# Editing a nanobody against the Holliday junction resolvase RecU

The target is RecU from Inquilinus limosus, or possibly one domain of it, a member of an enzyme family that cleaves four-way DNA junctions. The site comprises two helical segments, their adjoining strands and loops, and a loop near the C-terminus.

Target sequence: MFEDHFTLMGKAAHVHRITDTAEVRGLNKTGFTKEQPSDFIVTENGVMYYAEVKSSSNPTSFPLSQIERGQRSAMIKQTAAGGLYFLFIHCLTKNIWFKVPAGVVLNAPKASLPWSSLNEYQWSIACKT

The binder is a nanobody of 117 residues, with binding loops CDR1, CDR2 and CDR3.

Starting sequence: QVQLVESGGGLVQAGDSLRLSCAASGRTDIIVFMGWFRQAPGKERERVASIVLREGYTDYADSVKGRFTISRDNAKRTLYLQMNTLKPEDTAVYYCAARDVDDRMYWGQGTQVTVSS

Co-folded model of the target and the binder:
Amino acid sequence: MFEDHFTLMGKAAHVHRITDTAEVRGLNKTGFTKEQPSDFIVTENGVMYYAEVKSSSNPTSFPLSQIERGQRSAMIKQTAAGGLYFLFIHCLTKNIWFKVPAGVVLNAPKASLPWSSLNEYQWSIACKT
Amino acid sequence: QVQLVESGGGLVQAGDSLRLSCAASGRTDIIVFMGWFRQAPGKERERVASIVLREGYTDYADSVKGRFTISRDNAKRTLYLQMNTLKPEDTAVYYCAARDVDDRMYWGQGTQVTVSS
């Protein structure tokens, strides 16, 4: 679904799905699993970024509690290193997508992002019908 | 939008200390990252130290770890770089940089630091 957007861009984009370490390496004896920084690494039009995909049915806002500890840590570290991280958010009640830079999350004054505050980040997902 | 002005550069001897300052003005409420970069003649610009402002997370290039400290004063909207145990290899133009919520970068004009042996 999300990956299909980049497939339709052809050679202009590349998407790599980040695989959970436990799935790739099998279980260790403690069952410990490393936290992942995001679902995807994307390169589009020569620009590489981490991409995380979230959705919410909340009618007024996106709750920041949906961002996992490892993902938030990756936003911070990527920003400090000068890299890019985007949160792609699907508002299920309005069927609207947003491509939100990590800086918006890191600068948020409250525990949620009102949908109205994200209007400038509205993003058109392309997929095969 | 955002203006950055560096100060504190100069000529010093190896082993000396310097403190660089960067005064930020304009729409500073949207800045999420600030940092110091440097560029020596004929070399690529490199990140020296950075801070993610609300989180307080700092990061340093390996070449300056333990010698340089990034800090800021929110009341004055000023970023600092304390540079201790300076080496001739630290000779460069030092730039203050900021990045806003939309990933736009802002740069100062730079301040020269020269470390003689």
């Amino acid at each position: 679904m999300f990956e299909d957007h980049f497939t339709l861009m052809g050679k202009a984009a590349h998407v790599h799905r980040i695989t959970d370490t436990a799935e790739v390496r099998g279980l260790n004896k403690t069952g410990f699993t490393k936290e992942q920084p995001s679902d995807f690494i994307v390169t589009e039009n020569g620009v590489m970024y981490y991409a995380e995909v979230k959705s919410s049915s909340n009618p007024t806002s996106f709750p920041l509690s949906q961002i996992e500890r490892g993902q938030r840590s990756a936003m911070i570290k990527q920003t400090a290193a000068g890299g890019l991280y985007f949160l792609f958010i699907h508002c299920l009640t309005k069927n609207i997508w947003f491509k939100v830079p990590a800086g918006v999350v890191l600068n948020a004054p409250k525990a949620s992002l009102p949908w109205s505050s994200l209007n400038e980040y509205q993003w058109s997902i392309a997929c095969k019908t | 939008q955002v203006q950055l002005v560096e100060s504190g550069g100069g000529l010093v001897q190896a082993g000396d200390s310097l403190r660089l300052s960067c005064a930020a003005s304009g729409r500073t409420d949207i800045i999420v990252f600030m940092g110091w970069f440097r560029q020596a003649p004929g070399k690529e610009r490199e990140r020296v130290a950075s801070i993610v402002l609300r989180e307080g997370y700092t990061d340093y290039a390996d070449s300056v770890k333990g010698r340089f400290t990034i800090s800021r004063d929110n009341a004055k909207r000023t970023l600092y770089l304390q540079m201790n145990t300076l080496k001739p290899e630290d000779t460069a133009v030092y730039y203050c940089a900021a990045r806003d919520v939309d990933d736009r970068m802002y740069w100062g004009q730079g301040t020269q630091v020269t470390v003689s042996s």

Residues are numbered sequentially along each chain, not by an antibody scheme. All structures and effects come from comparing computed models, and none is measured. Each variant is made from the best design so far and judged against it.

## 1. Phe33Ser

The binder's Phe33, in CDR1, packs against target Thr79 and Ala80. Replacing it with serine is predicted to weaken binding greatly. The variant has no reliable pose, perhaps because nothing in this design makes up for the ring's lost packing.

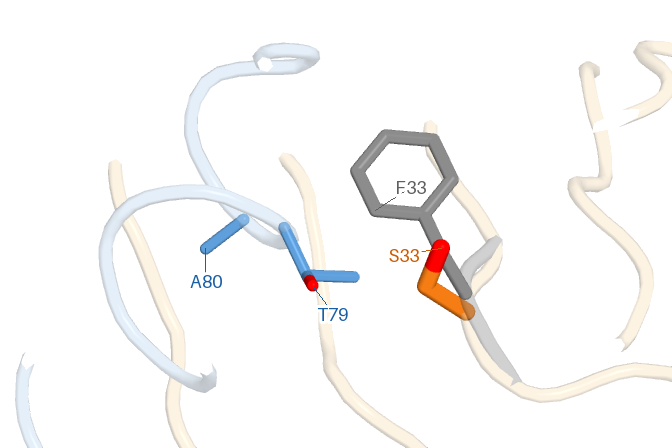
Phe33Ser laid onto the earlier pose, with the old side chain gray, the new one orange, and target Thr79 and Ala80 blue. Each close-up shows one of several predicted models, with close polar atoms joined by dashes; some don't hold up in repeat predictions, and the text doesn't count them.

## 2. Phe33Gln and Arg54Asn

Phe33 becomes glutamine, while CDR2's Arg54, which rests on target Asn107 and hydrogen-bonds to the Ala108 backbone, becomes asparagine. Computed binding drops sharply, and the binder's placement is uncertain. Losing either the ring or arginine's reach could be responsible.

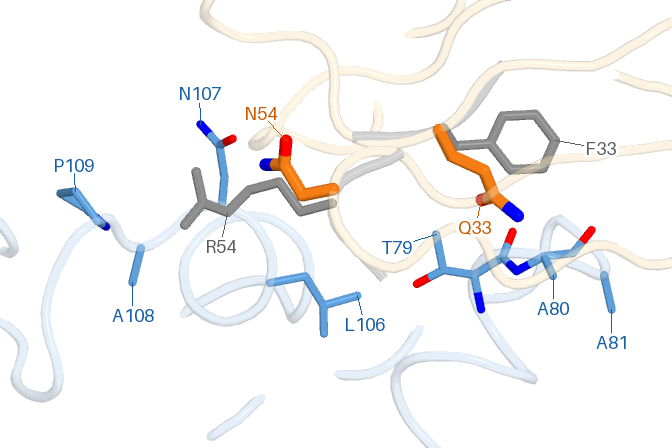
Phe33Gln and Arg54Asn on the earlier pose, near target Thr79 to Ala81 and Leu106 to Pro109.

## 3. Asp59Leu

Asp59, in CDR2, only grazes target Ala80. Leucine here is predicted to strengthen binding. It packs against Ala80 and Ala81, although the binder's Arg99 loses a hydrogen bond to the target's Gly82 backbone. Alanine methyl groups probably suit a hydrophobic neighbor better than a carboxylate, which is costly to strip of water. Leu59 is carried forward.

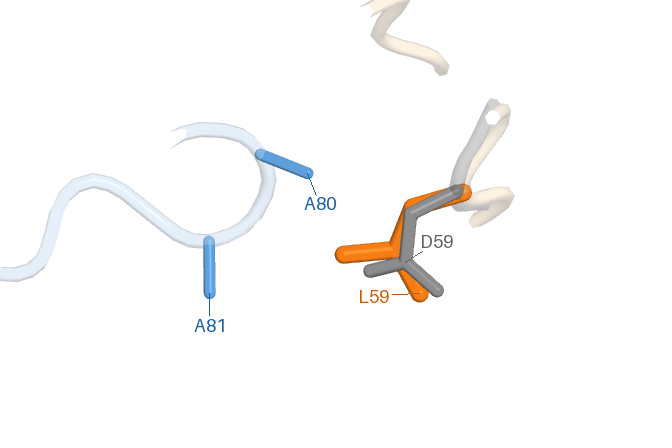
Asp59Leu beside target Ala80 and Ala81.

## 4. Tyr57Phe and Val101Leu

Tyr57 in CDR2 covers target Ile76, Lys77 and Ala80, and Val101 in CDR3 lies against target Gly103, Val104 and Asn107. Changing them to phenylalanine and leucine is predicted to destabilize the complex severely. No dependable pose emerges. Both edits are conservative, and the earlier contacts do not reveal whether the missing hydroxyl or the altered branching matters.

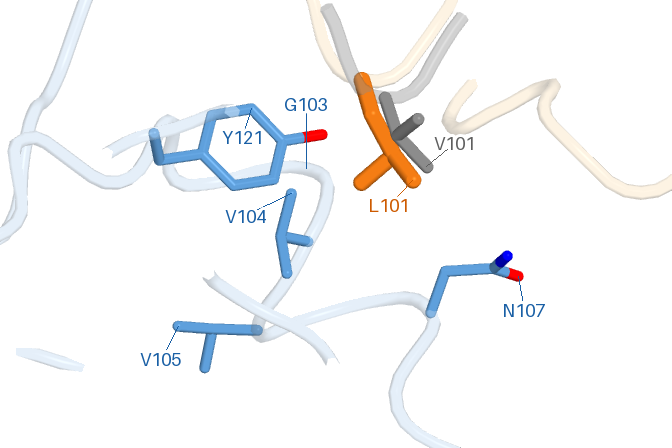
Val101Leu on the earlier pose, near target Gly103, Val104, Asn107 and Tyr121.

## 5. Ile30Ser

Ile30, in CDR1, brushes target Asn107. With serine in its place, computed binding is essentially unchanged. Ser30 is just as peripheral, suggesting that isoleucine contributes little. The binder's Arg54 also loses its bond to the Ala108 backbone, without evident cost. The edit is not kept.

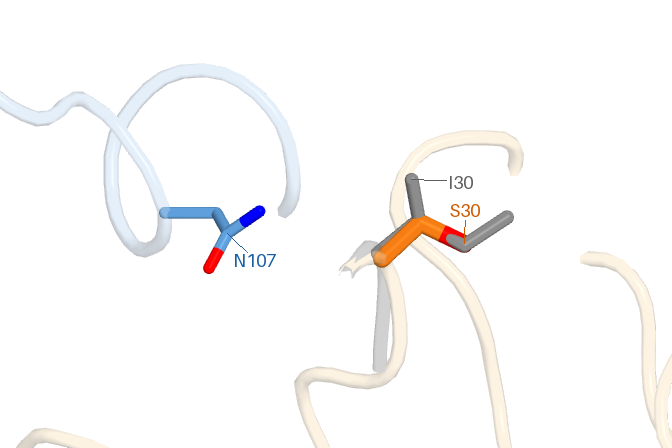
Ile30Ser near target Asn107.

## 6. Asp103Asn

CDR3's Asp103 packs against target Leu84. Swapping it for asparagine is predicted to leave binding about level. The similarly shaped amide keeps the contact, so charge seems unimportant here. Asp103 stays.

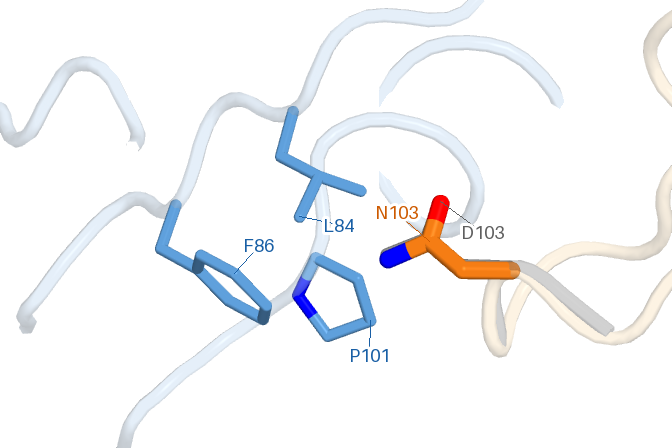
Asp103Asn with target Leu84, Phe86 and Pro101.

## 7. Glu55Gln

Glu55, in CDR2, forms a salt bridge with target Arg72 and leans on Ile76. Converting it to glutamine is predicted to weaken binding drastically. The model finds no convincing pose, which suggests that this particular design relies on the charge pair.

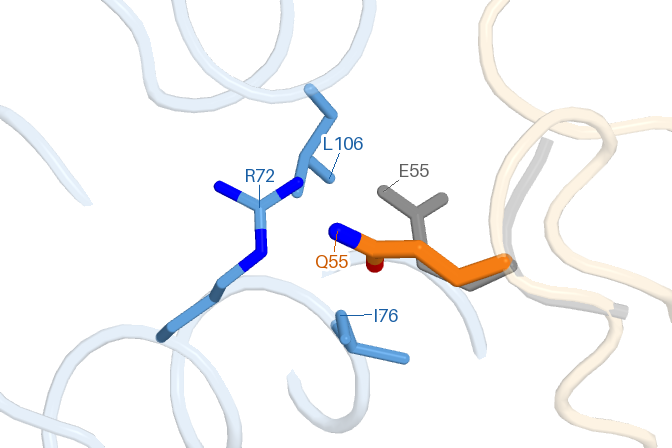
Glu55Gln on the earlier pose, with target Arg72, Ile76 and Leu106.

## 8. Asp29Ser

Asp29, in CDR1, hydrogen-bonds through its backbone to target Asn107. Serine makes no appreciable difference to computed binding. The bond persists, presumably because it does not involve the side chain. Asp29 is retained.

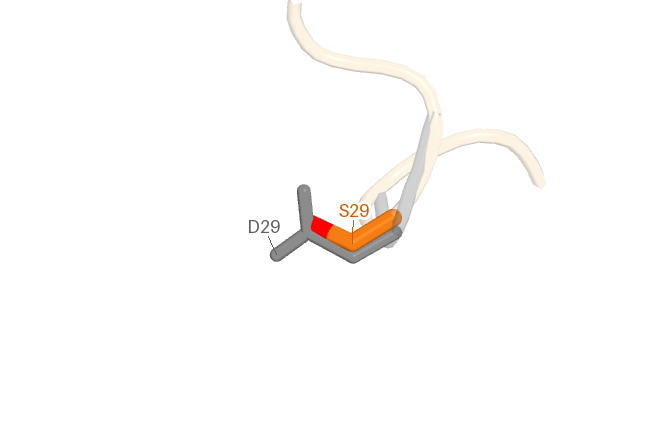
Asp29Ser, with no target residue near enough to be drawn.

## 9. Phe33Ser

Phe33, which contacts target Thr79 and Ala80, is again changed to serine, now with Leu59 present. The edit is predicted to stabilize the complex. Ser33 scarcely reaches Thr79, but the binder's Ser50 now packs on Ala80, and its Arg99 on Thr79 and Gly82.

Only Leu59 distinguishes this variant from the first. Leucine may secure the alanine patch well enough that the ring can go, letting its neighbors settle closer. Ser33 is carried forward.

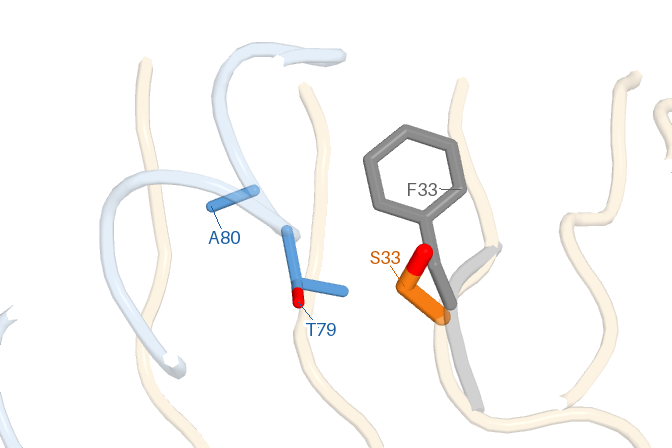
Phe33Ser beside target Thr79 and Ala80.

## 10. Glu55Gln and Arg99Gln

Glutamine replaces both Glu55, the partner of target Arg72, and CDR3's Arg99, which hydrogen-bonds to the target backbone at Thr79 and Gly83 and packs on Thr79 and Gly82. Computed binding falls steeply, and the pose is unresolved. Two polar anchors change together, so the loss cannot be assigned to either from this variant alone.

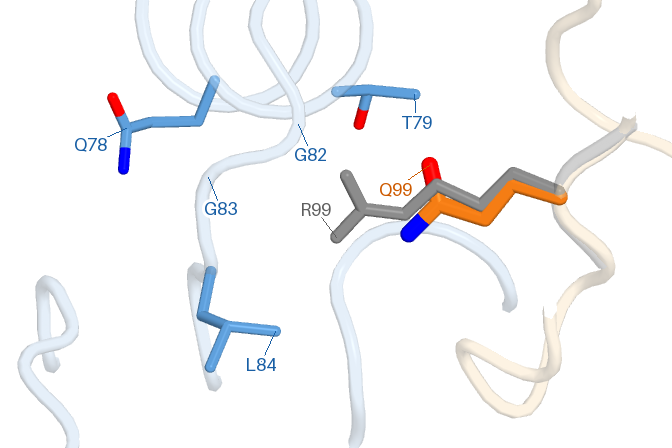
Arg99Gln on the earlier pose, facing target Gln78, Thr79 and Gly82 to Leu84.

## 11. Ile30Ser and Glu55Gln

Ile30, at the fringe of target Asn107, becomes serine, and Glu55, on target Arg72 and Ile76, becomes glutamine. The pair is predicted to destabilize the complex markedly. The binder adopts a different pose, with Ser30 making no stable contact and Gln55 hydrogen-bonding to the backbone of Thr79, Gly82 and Gly83. Because Ile30Ser alone was neutral earlier, the lost salt bridge is the likelier cause.

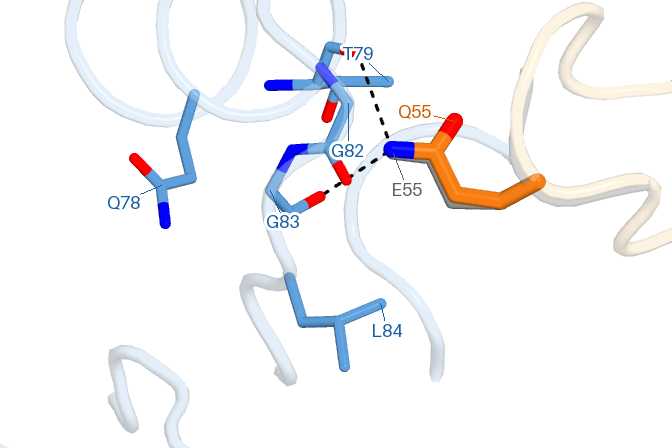
Glu55Gln with the old binder laid onto the new pose, near target Gln78, Thr79 and Gly82 to Leu84.

## 12. Arg99Gln

Arg99, bonded to the target backbone at Thr79 and Gly83, now changes to glutamine by itself. This is predicted to weaken binding severely, and no trustworthy pose remains. Arginine's length and multiple hydrogen-bond donors probably suit the exposed carbonyls where the helix ends, an arrangement that the shorter, neutral glutamine would struggle to reproduce.

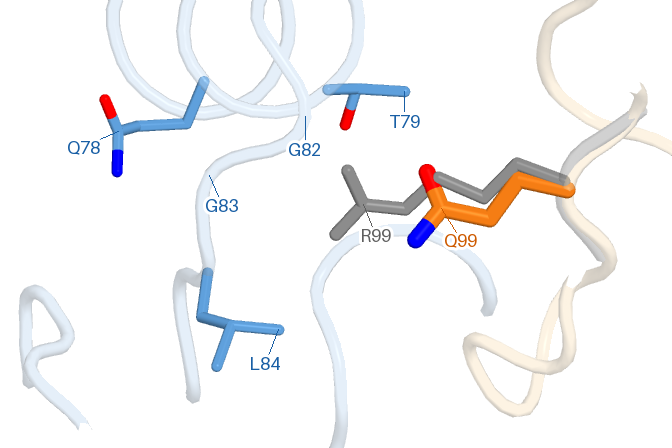
Arg99Gln on the earlier pose, beside target Gln78, Thr79 and Gly82 to Leu84.

## 13. Glu55Gln and Asp102Asn

Two binder acids become amides. Glu55 pairs with target Arg72 and touches Ile76, while CDR3's Asp102 packs against and hydrogen-bonds to target Tyr121, close to the like-charged Glu120. Computed binding goes up.

Gln55 trades the salt bridge for packing on Leu106 and a hydrogen bond to its backbone, while still touching Ile76. Asn102 keeps both Tyr121 contacts without the repulsion. The binder's Arg54 also shifts a hydrogen bond from the backbone of Asn107 to its side chain. Since earlier Glu55Gln variants fared poorly, relief of repulsion may be what accommodates glutamine, but Asp102Asn is not tested alone. Both edits are carried forward.

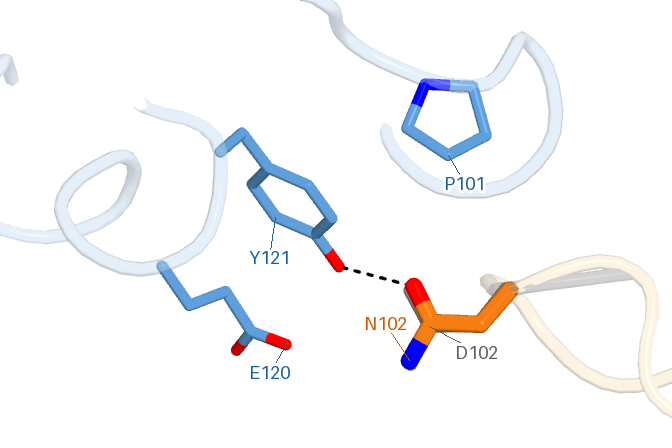
Asp102Asn with target Pro101, Glu120 and Tyr121.

## 14. Ser50Gly

Ser50, in CDR2, packs on target Ala80 and hydrogen-bonds to its backbone. Glycine is predicted neither to strengthen nor to weaken binding noticeably. It makes no lasting target contact, so other residues around Ala80 apparently suffice. Ser50 stays.

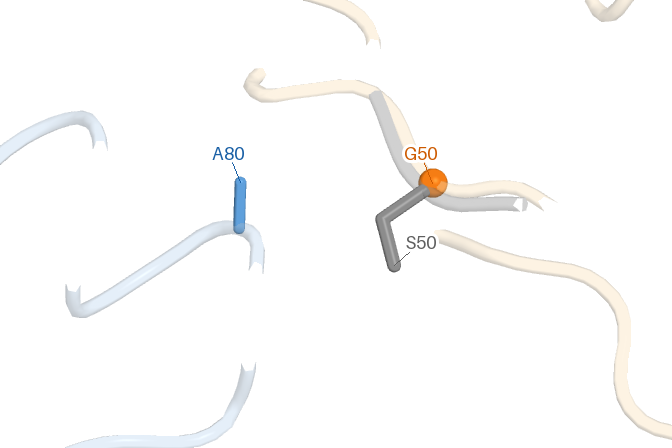
Ser50Gly beside target Ala80.

## 15. Val101Trp

Val101 sits against target Gly103, Val104 and Asn107. When it becomes tryptophan, computed binding holds steady. The ring contacts Gly103 and Val104, while the binder rearranges around Asn107: Asp29 and Val32 lose their contacts with it, Ile31 gains a backbone hydrogen bond, and Arg54 bonds to its backbone again. Gains and losses seem to cancel, and valine is retained.

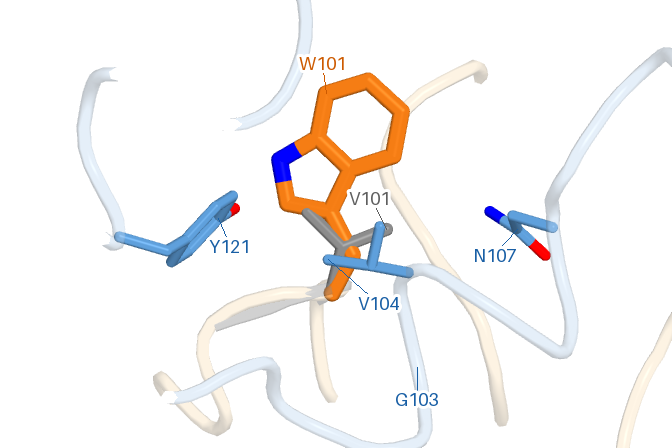
Val101Trp with target Gly103, Val104, Asn107 and Tyr121.

## 16. Ile30Ser

Ile30, still only skimming target Asn107, is changed to serine in the current design. The complex is predicted to be about as stable as before. Serine makes the same marginal contact, as expected of a position at the rim, and is not adopted.

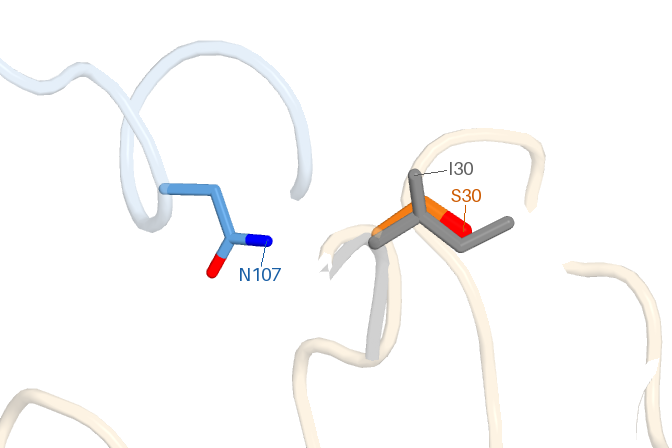
Ile30Ser next to target Asn107.

## 17. Val52His

CDR2's Val52 nestles against target Ile76, Thr79 and Ala80. Histidine here sends computed binding far down. With no credible pose, the reason is conjectural, but a larger, polar ring probably fits this snug, mostly nonpolar spot badly. Valine stays.

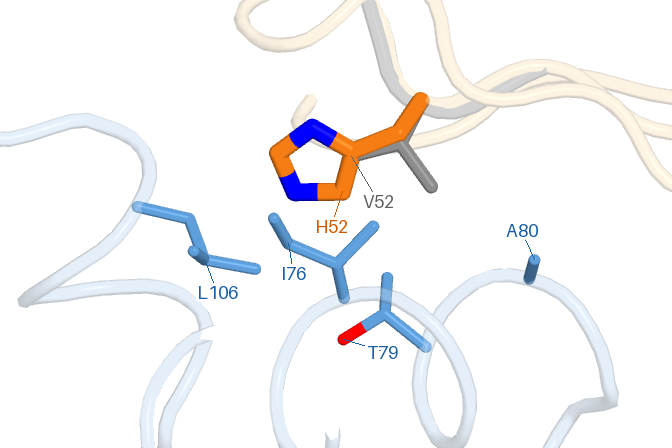
Val52His on the earlier pose, among target Ile76, Thr79, Ala80 and Leu106.

## 18. Tyr57Gln

Tyr57 spans target Ile76, Lys77 and Ala80. Glutamine is predicted to destabilize the complex greatly, and the binder cannot be placed with confidence. A flexible amide probably cannot replace the ring's broad contact. Phenylalanine also fared poorly, though alongside another edit, so a ring alone may not suffice. Tyrosine stays.

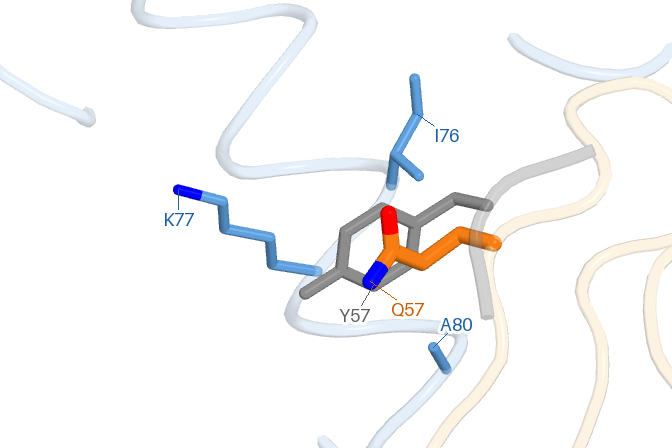
Tyr57Gln on the earlier pose, with target Ile76, Lys77 and Ala80.

## The resulting design and the target's preferences

The best design overall is variant 13, carrying Phe33Ser, Glu55Gln, Asp59Leu and Asp102Asn. Its interface is modelled with confidence, and it is predicted to bind much more strongly than the starting nanobody.

Final sequence: QVQLVESGGGLVQAGDSLRLSCAASGRTDIIVSMGWFRQAPGKERERVASIVLRQGYTLYADSVKGRFTISRDNAKRTLYLQMNTLKPEDTAVYYCAARDVNDRMYWGQGTQVTVSS

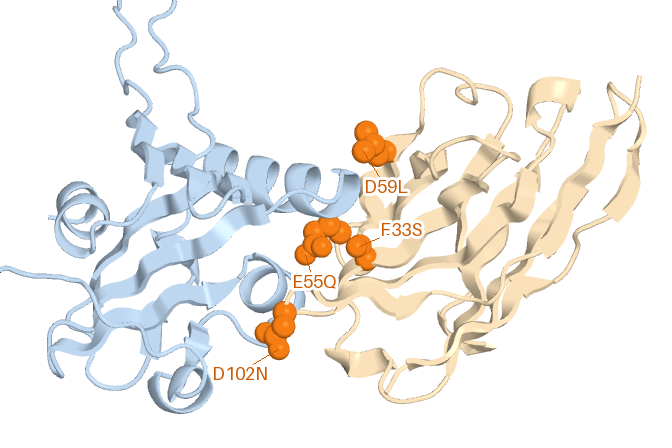
The final complex, with the target pale blue, the binder pale orange and the changed side chains as orange spheres.

The predictions favor a binder that covers the target helix from Ile76 to Ala81 with a compact valine at position 52, tyrosine at 57 and hydrophobic leucine at 59. With that leucine present, they favor a small serine at 33. Arginine at 99 appears to anchor the backbone where this helix ends. Near target Glu120 and Tyr121, a neutral amide at 102 is favored together with glutamine at 55, whereas designs keeping Asp102 prefer Glu55 and its salt bridge to Arg72.

The binder's Val32, Arg54 and Val101 hold the second helix around Asn107, and its framework Arg47 touches Ala80 and Ala81, although of these only position 101 is varied alone. Positions 29, 30, 50, 101 and 103 each tolerate a substitution without predicted gain. The changes to avoid, on these predictions, are a bulky polar ring at 52, glutamine at 57 or 99, and edits at 33 or 55 made without their supporting partners.